# Substitutions in an antibody Fv against an Ensifer DUF982 protein

The target is a DUF982 domain-containing protein from Ensifer: MVESWNKCVIISLPELDGAQIVWTPNKATVLLGENWPAASGVAYFDAVDKCSDAMVGTYPWEQVRVAFIAAIAEAKVTRLR

Starting Fv, numbered sequentially along each chain: VH: EVQLQESGPSLVKPSQTLSLTCSVTGDSLMLVVFSWIRKFPGNKLEYMGYIKLNGYAGYHPSLKSRISITRDTSKNQYYLQLNSVTTEDTATYYCASNVMYVWGAGTTVTVSS VL: DIVLTQSPATLSVTPGDSVSLSCRASQSIRNYLHWYQQKSHESPRLLIKYKSTLLSGIPSRFSGSGSGTDFTLSINSVETEDFGMYFCQQALQALGTFGGGTKLEIK

A model of the two together, with the target as the first chain:
């Protein structure tokens, strides 16, 4: 079975061409680590932590999606959906 | 199944540069933030700084003028440099990842003439 | 500048006693407080994150409570392996600061 969020998150990042379509904590983690804007606040670190929890446990992936959206807002990343 | 290990000198003279290495082994795929923390002889902990995989580093304001955190992702290694050390920098140094979810064993550094 | 004040500095107890360790923040940190245990010659170990979430593998005699500025780590019926240092850490700001610690020692 392939697990994913019920709804994707679509963002635009300055360092990447094209929209990034995010269905999973795995993809979110890669973007947070490799492609996220420089400034990092509480929502960024919360999203990193919750993504880590999802990878090692049975935490609800929808909670991770919420944390990721908060990090998007904090960093003023363009959210397309 | 992931391990972090600090390495470097156990003794450094005042005014020299302290250089430490954090080596990461095992399954580290989802580890994207690496931090340096130190514990002073009086059992006080200080979060020194962090680095993301993209190379962005953040530093404690009191250390900003003399600290550097870097990485070599091809070796899966993360580095601490602390310039112009004094005896007040004597501490046990730890690396940790992902909001201190995983900690290394620590390495004790004494700054003494 | 968020300062965490832990009290008491030292707590001497007999195994079997129940204890509470206090951490007070200089301003609200909501639920962004973590608790660590560090025994002699060991690395710190995360016990509780976000005020009250117990990590897997941590005994159920540990619990966390509080809100905003006042937080408590409770140990119901202290065991001999519980002696050591306990630190709180705020995670509201990047480079989250630690409290000064409470030493839990045998009476």
């Amino acid at each position: 079975m392939v697990e994913s969020w019920n709804k994707c998150v679509i963002i635009s990042l300055p360092e990447l061409d094209g929209a990034q379509i995010v269905w999973t904590p795995n993809k979110a983690t890669v973007l947070l680590g490799e492609n996220w804007p420089a400034a990092s606040g509480v929502a960024y670190f919360d999203a990193v932590d919750k993504c880590s929890d999802a990878m090692v446990g049975t935490y609800p992936w929808e909670q991770v999606r919420v944390a990721f959206i908060a990090a998007i807002a904090e960093a003023k990343v363009t959210r397309l959906r | 199944e992931v391990q972090l290990q600090e390495s470097g000198p156990s003794l450094v003279k005042p005014s020299q540069t302290l250089s430490l290495t954090c080596s990461v082994t095992g399954d580290s795929l989802m580890l994207v933030v690496f931090s340096w923390i130190r514990k002073f002889p009086g059992n006080k902990l200080e979060y020194m700084g962090y680095i993301k995989l993209n190379g962005y580093a953040g530093y404690h304001p009191s250390l900003k003028s003399r600290i550097s955190i870097t990485r070599d992702t091809s070796k899966n290694q993360y580095y601490l440099q602390l310039n112009s050390v004094t005896t007040e920098d004597t501490a046990t140094y730890y690396c940790a990842s992902n909001v201190m979810y995983v900690w290394g064993a620590g390495t004790t550094v004494t700054v003494s003439s | 500048d968020i300062v965490l004040t832990q009290s008491p500095a030292t707590l001497s107890v007999t195994p079997g006693d129940s204890v509470s360790l206090s951490c007070r923040a200089s301003q609200s940190i909501r639920n962004y407080l973590h608790w660590y245990q560090q025994k002699s010659h060991e690395s710190p170990r995360l016990l509780i994150k976000y005020k009250s979430t117990l990590l897997s593998g941590i005994p159920s005699r540990f619990s966390g409570s509080g809100s905003g500025t006042d937080f408590t780590l409770s140990i119901n019926s202290v065991e001999t392996e519980d002696f050591g240092m306990y630190f709180c850490q705020q995670a509201l700001q990047a480079l989250g600061t630690f409290g000064g610690g409470t030493k839990l020692e045998i009476k």

All structures and binding effects here are model predictions, so experiments might show something different.

## 1. Heavy-chain L53R

Heavy-chain L53, in CDR-H2, rests against target E34. What happens when it becomes arginine?

Result: The substitution is predicted to stabilize the complex, and this variant becomes the current lead. R53 keeps the packing and adds a salt bridge to E34. The likely advantage is that arginine can both lie along the glutamate and complement its charge.

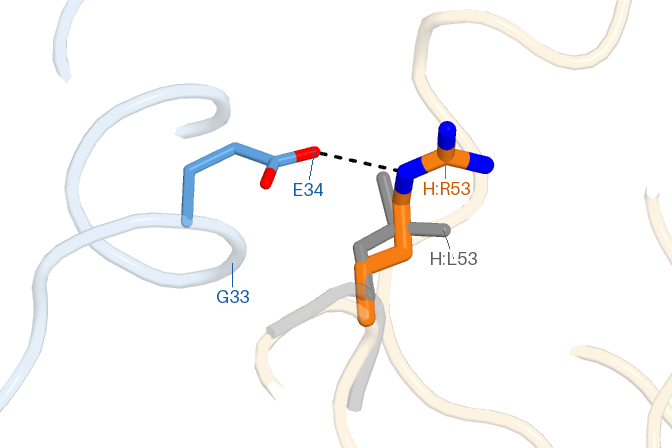
Heavy-chain L53R beside target G33 and E34, with the old side chain gray, the new one orange and target residues blue. Only one of the repeated predictions is pictured each time, with dashes for its possible hydrogen bonds; the description keeps to bonds found in a majority of the models.

## 2. Heavy-chain V99M

In the current lead, heavy-chain V99 of CDR-H3 has no consistent contact with the target. How does the longer methionine fare?

Result: Predicted binding is essentially unchanged, so valine stays. M99 reaches target F45 and D49, while heavy-chain N54 loses a hydrogen bond to the target W36 backbone. The gain and loss may cancel.

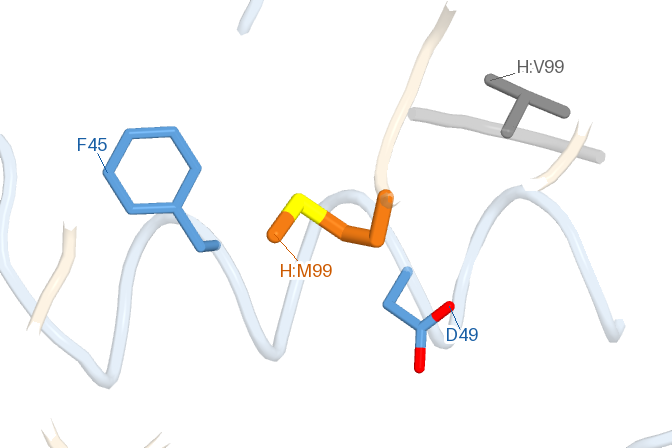
Heavy-chain V99M near target F45 and D49, with the old binder overlaid on the new pose.

## 3. Heavy-chain V32L

Heavy-chain V32, in CDR-H1, nestles against the target's helical residues T29, G33 and V48. What does leucine do here?

Result: This variant is predicted to bind more weakly and is dropped. Leucine touches the same residues, but heavy-chain M30 trades target T29 for V56, and heavy-chain V33 and N98 lose target Y44 and V48, respectively. The added bulk probably nudges its neighbors out of place.

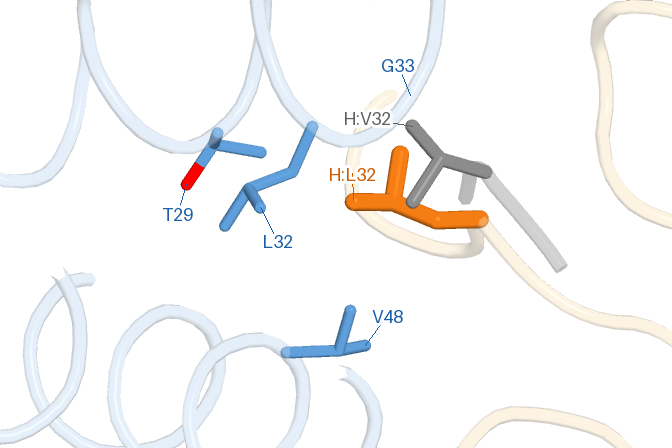
Heavy-chain V32L among target T29, L32, G33 and V48.

## 4. Light-chain Y32F

Light-chain Y32, in CDR-L1, leans on target V42. Does removing its hydroxyl matter?

Result: The complex is predicted to be about as stable as before, and the current lead stands. Phenylalanine still meets V42, suggesting that the ring supplies this contact.

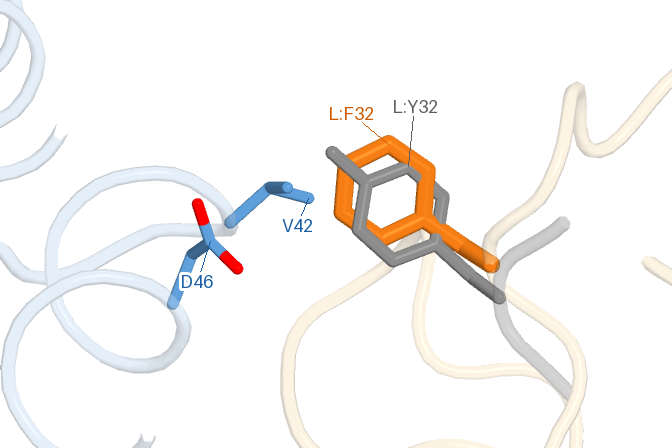
Light-chain Y32F beside target V42 and D46.

## 5. Heavy-chain Y101S

Heavy-chain Y101, in CDR-H3, makes no lasting target contact. What follows from shrinking it to serine?

Result: Predicted binding hardly moves, and tyrosine is retained. Serine also stays clear of the target, which may explain the tolerance, although heavy-chain V32 loses touch with target T29.

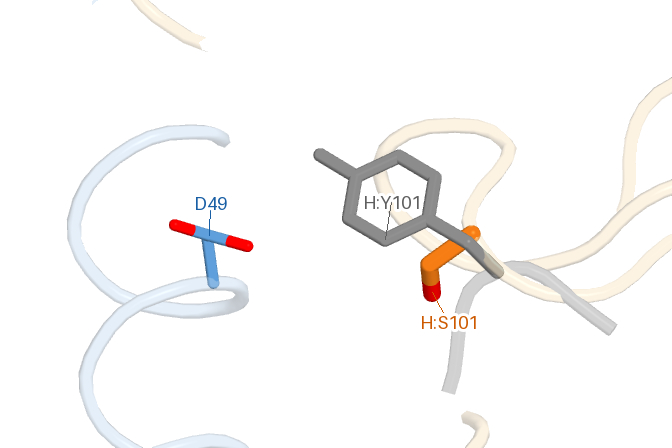
Heavy-chain Y101S shown with target D49.

## 6. Light-chain K49G

Light-chain K49, a framework residue, lies against target D49 and forms salt bridges with D49 and D53. What is the effect of glycine?

Result: The substitution is predicted to destabilize the complex greatly and is discarded. No reliable pose emerges, so new contacts cannot be assigned. Glycine presumably leaves these helical aspartates without their positive partner.

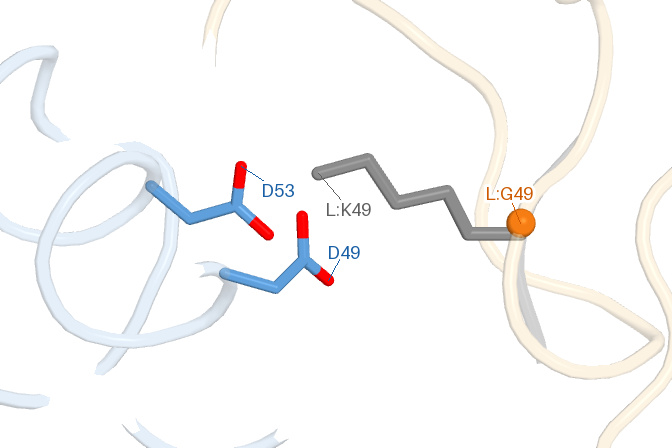
Light-chain K49G overlaid on the earlier pose, near target D49 and D53.

## 7. Heavy-chain K52W

Heavy-chain K52, in CDR-H2, touches target Y44 and hydrogen-bonds to a target loop through S40 and the backbone of P37 and A38. How does tryptophan compare?

Result: The variant is predicted to bind far more weakly, so lysine stays. Its placement on the target is uncertain. A rigid indole probably cannot fit where the slender lysine does, or reproduce the hydrogen bonds of its amino group.

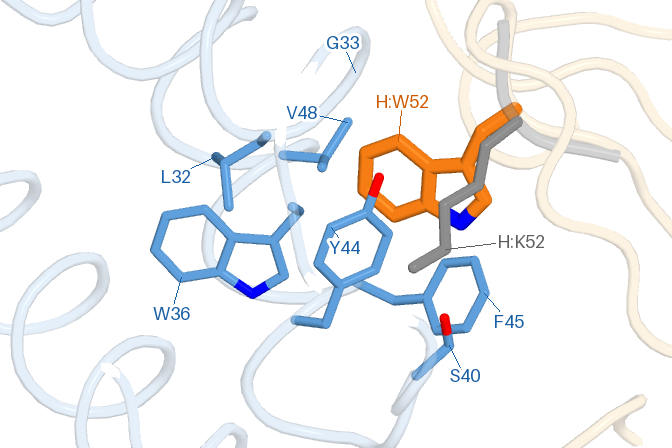
Heavy-chain K52W overlaid on the earlier pose, among target residues including W36, S40 and Y44.

## 8. Light-chain A91G and L92W

Light-chain A91 and L92, in CDR-L3, only graze target V42. What if they become glycine and tryptophan together?

Result: The pair leaves predicted stability about level and is not adopted. W92 settles against V42, while G91 remains marginal. Fuller contact with this small side chain may be worth little, or glycine's flexibility may offset it.

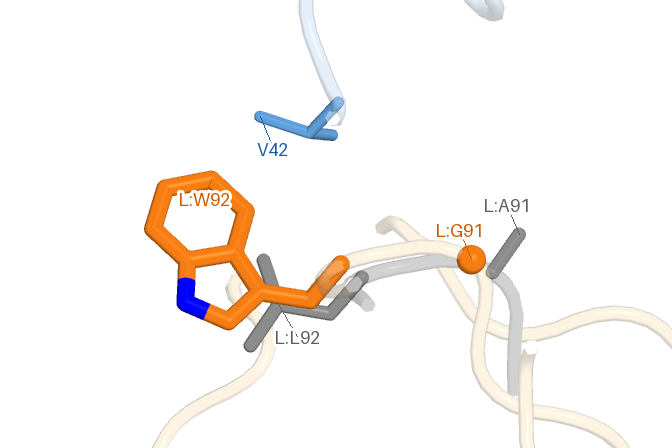
Light-chain A91G and L92W beside target V42.

## 9. Heavy-chain V33L

Heavy-chain V33, in CDR-H1, contacts target Y44 and F45. What changes with leucine?

Result: Little changes in predicted binding, and valine remains. L33 keeps F45 but exchanges Y44 for target V48, while heavy-chain N54 shifts a hydrogen bond from the backbone of target W36 to that of E34. These look like even trades.

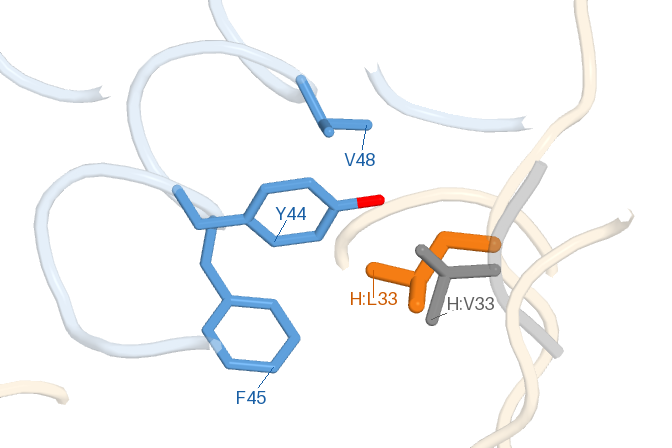
Heavy-chain V33L with target Y44, F45 and V48.

## 10. Heavy-chain Y50I and V99N

Heavy-chain Y50, in CDR-H2, sits against target F45, while heavy-chain V99 has no regular partner. How do isoleucine at 50 and asparagine at 99 perform?

Result: Together they are predicted to destabilize the complex, and neither is kept. I50 still meets F45, N99 just brushes target V48 and S52, and heavy-chain N98 loses V48. Lost aromatic packing or a poorly paired polar group could be responsible, but their effects cannot be separated.

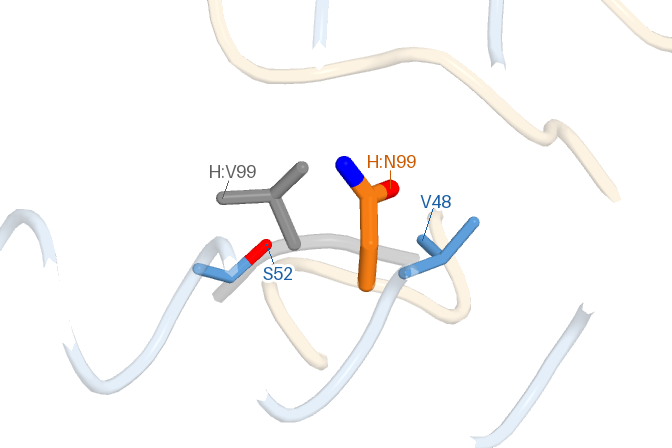
Heavy-chain V99N near target V48 and S52.

## 11. Heavy-chain N54S and light-chain K49H

Heavy-chain N54, in CDR-H2, makes a backbone-to-backbone hydrogen bond with target G33, touches E34 and bonds to the W36 backbone. Light-chain K49 pairs with target D49 and D53. What do serine and histidine do in their places?

Result: Much weaker binding is predicted, with no dependable pose, and the current lead stands. Histidine is shorter than lysine and mostly neutral, so lost salt bridges are a plausible cause, as in variant 6. Serine may also contribute.

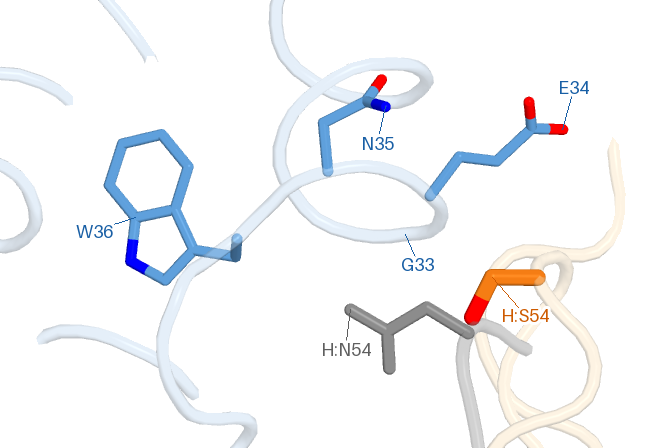
Heavy-chain N54S beside target G33, E34, N35 and W36.

## 12. Heavy-chain Y56V and light-chain Y50M

Heavy-chain Y56, in CDR-H2, covers target A38. Light-chain Y50, in CDR-L2, rests on target D49 and hydrogen-bonds to D46 and D49. What happens with valine and methionine, respectively?

Result: The variant is predicted to bind more weakly and is set aside. Its pose is too uncertain to give contacts. Methionine lacks the hydroxyl that suits those aspartates, a possible cost, though valine may share responsibility.

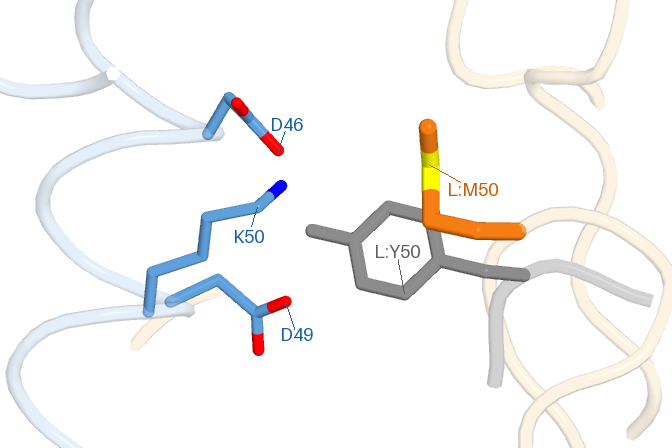
Light-chain Y50M near target D46, D49 and K50.

## 13. Heavy-chain Y56N

Heavy-chain Y56 lies against A38 in a target loop. How does asparagine fare there?

Result: Tighter binding is predicted, making this variant the current lead. N56 preserves the A38 contact, and heavy-chain N54 gains a hydrogen bond to the target E34 backbone. The large ring seems unnecessary, and a compact polar residue may let CDR-H2 settle more favorably.

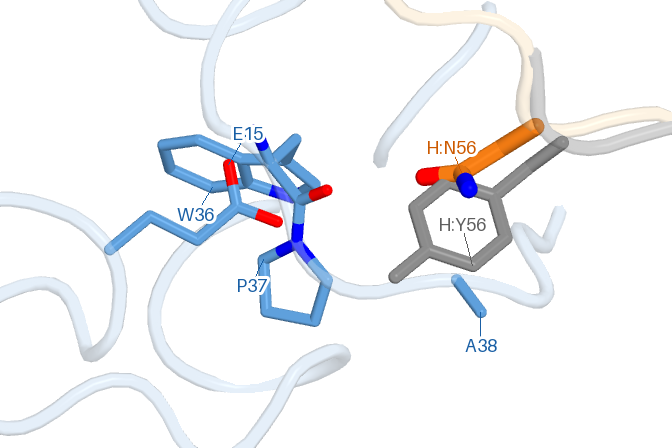
Heavy-chain Y56N with target E15, W36, P37 and A38.

## 14. Light-chain G96W

Light-chain G96, in CDR-L3, has no persistent target contact. What comes of introducing tryptophan?

Result: The substitution is predicted to stabilize the complex and joins the current lead. W96 reaches target F45, probably filling space beside its hydrophobic ring. Meanwhile, light-chain Y50 moves its packing from target D49 to K50, and heavy-chain V33 and V99 lose contact with target Y44 and D49, respectively.

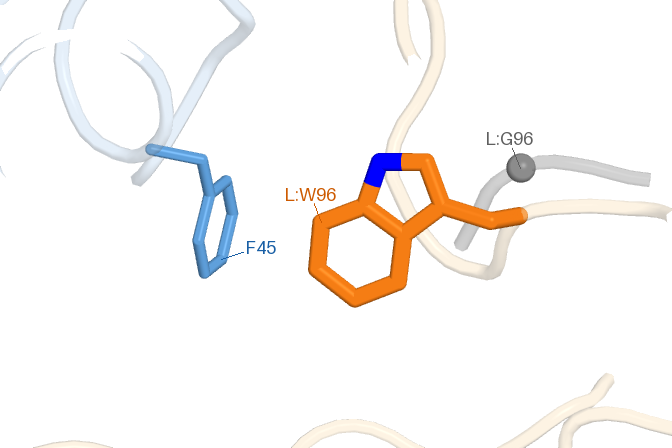
Light-chain G96W beside target F45.

## 15. Heavy-chain N54F

In the current lead, heavy-chain N54 touches target E34 and shares a backbone hydrogen bond with G33. What is the effect of phenylalanine?

Result: A large destabilization is predicted, so asparagine stays. F54 lies against G33 and E34, but the backbone bond disappears, as does the salt bridge from heavy-chain R53 to E34. The ring likely disrupts this polar arrangement. New packing by heavy-chain V32, V33 and Y101 on target V48, F45 and S52, respectively, does not compensate.

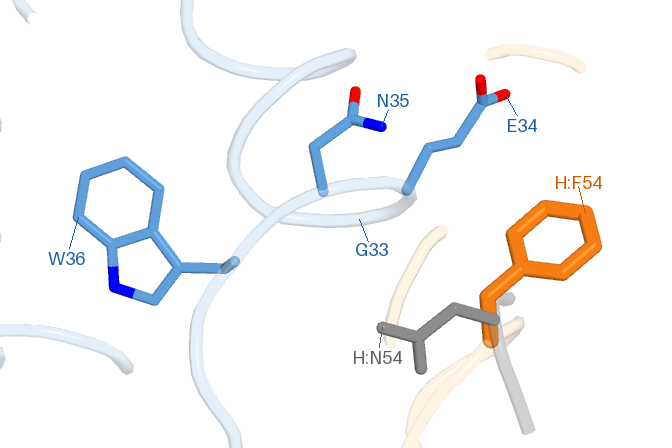
Heavy-chain N54F beside target G33, E34, N35 and W36.

## 16. Heavy-chain V99M and light-chain I29V

Heavy-chain V99 now touches target F45, while light-chain I29, in CDR-L1, has no stable target contact. What do methionine at 99 and valine at 29 do together?

Result: This variant is predicted to bind more tightly and becomes the current lead. M99 spans target F45 and D49, V29 remains off the interface, and heavy-chain N98 loses target V48. Methionine made the same contacts without benefit in variant 2, so they do not explain the gain. Light-chain I29V or the substitutions adopted since then may matter.

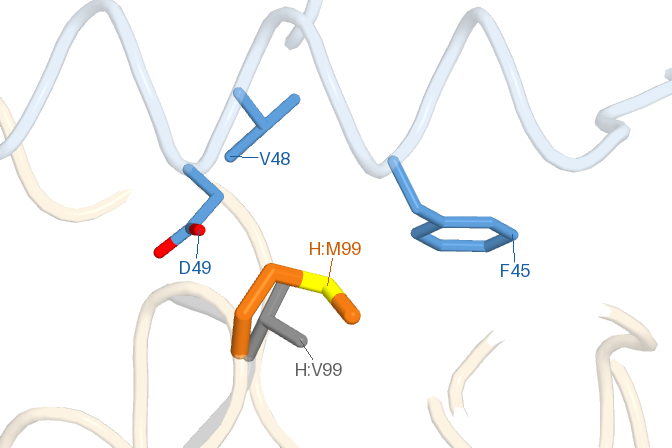
Heavy-chain V99M with target F45, V48 and D49.

## The resulting design

Variant 16 is the best overall and is predicted to bind far more tightly than the starting Fv. It carries heavy-chain L53R, Y56N and V99M with light-chain I29V and G96W.

Final sequence: VH: EVQLQESGPSLVKPSQTLSLTCSVTGDSLMLVVFSWIRKFPGNKLEYMGYIKRNGNAGYHPSLKSRISITRDTSKNQYYLQLNSVTTEDTATYYCASNMMYVWGAGTTVTVSS VL: DIVLTQSPATLSVTPGDSVSLSCRASQSVRNYLHWYQQKSHESPRLLIKYKSTLLSGIPSRFSGSGSGTDFTLSINSVETEDFGMYFCQQALQALWTFGGGTKLEIK

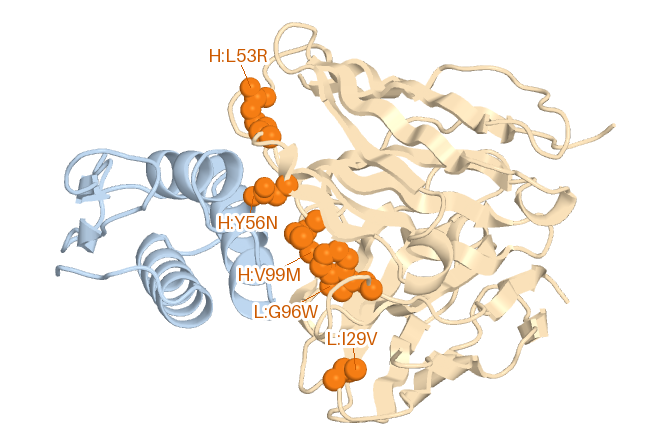
The whole final complex, with the target pale blue, the binder pale orange and side chains that differ from the start as orange spheres.

## What this target wants from a binder

The predictions favor positive charges facing the target's acidic residues: light-chain K49 for D49 and D53, and heavy-chain R53 for E34. They also favor hydrogen-bond donors, with heavy-chain K52 reaching the target's P37 to S40 loop, heavy-chain N54 beside the G33 and E34 backbone, and probably light-chain Y50 at D46 and D49.

Around target F45, the favored side chains are large and hydrophobic. The evidence is clearest for light-chain W96, which shares that ring with heavy-chain Y50 and M99. Compact residues are preferred elsewhere: valine at heavy-chain 32 and asparagine at heavy-chain 56.

The predictions argue against removing the charge at light-chain 49, placing aromatic bulk at heavy-chain 52 or 54, or enlarging heavy-chain 32. Added packing is not expected to make up for broken salt bridges and hydrogen bonds.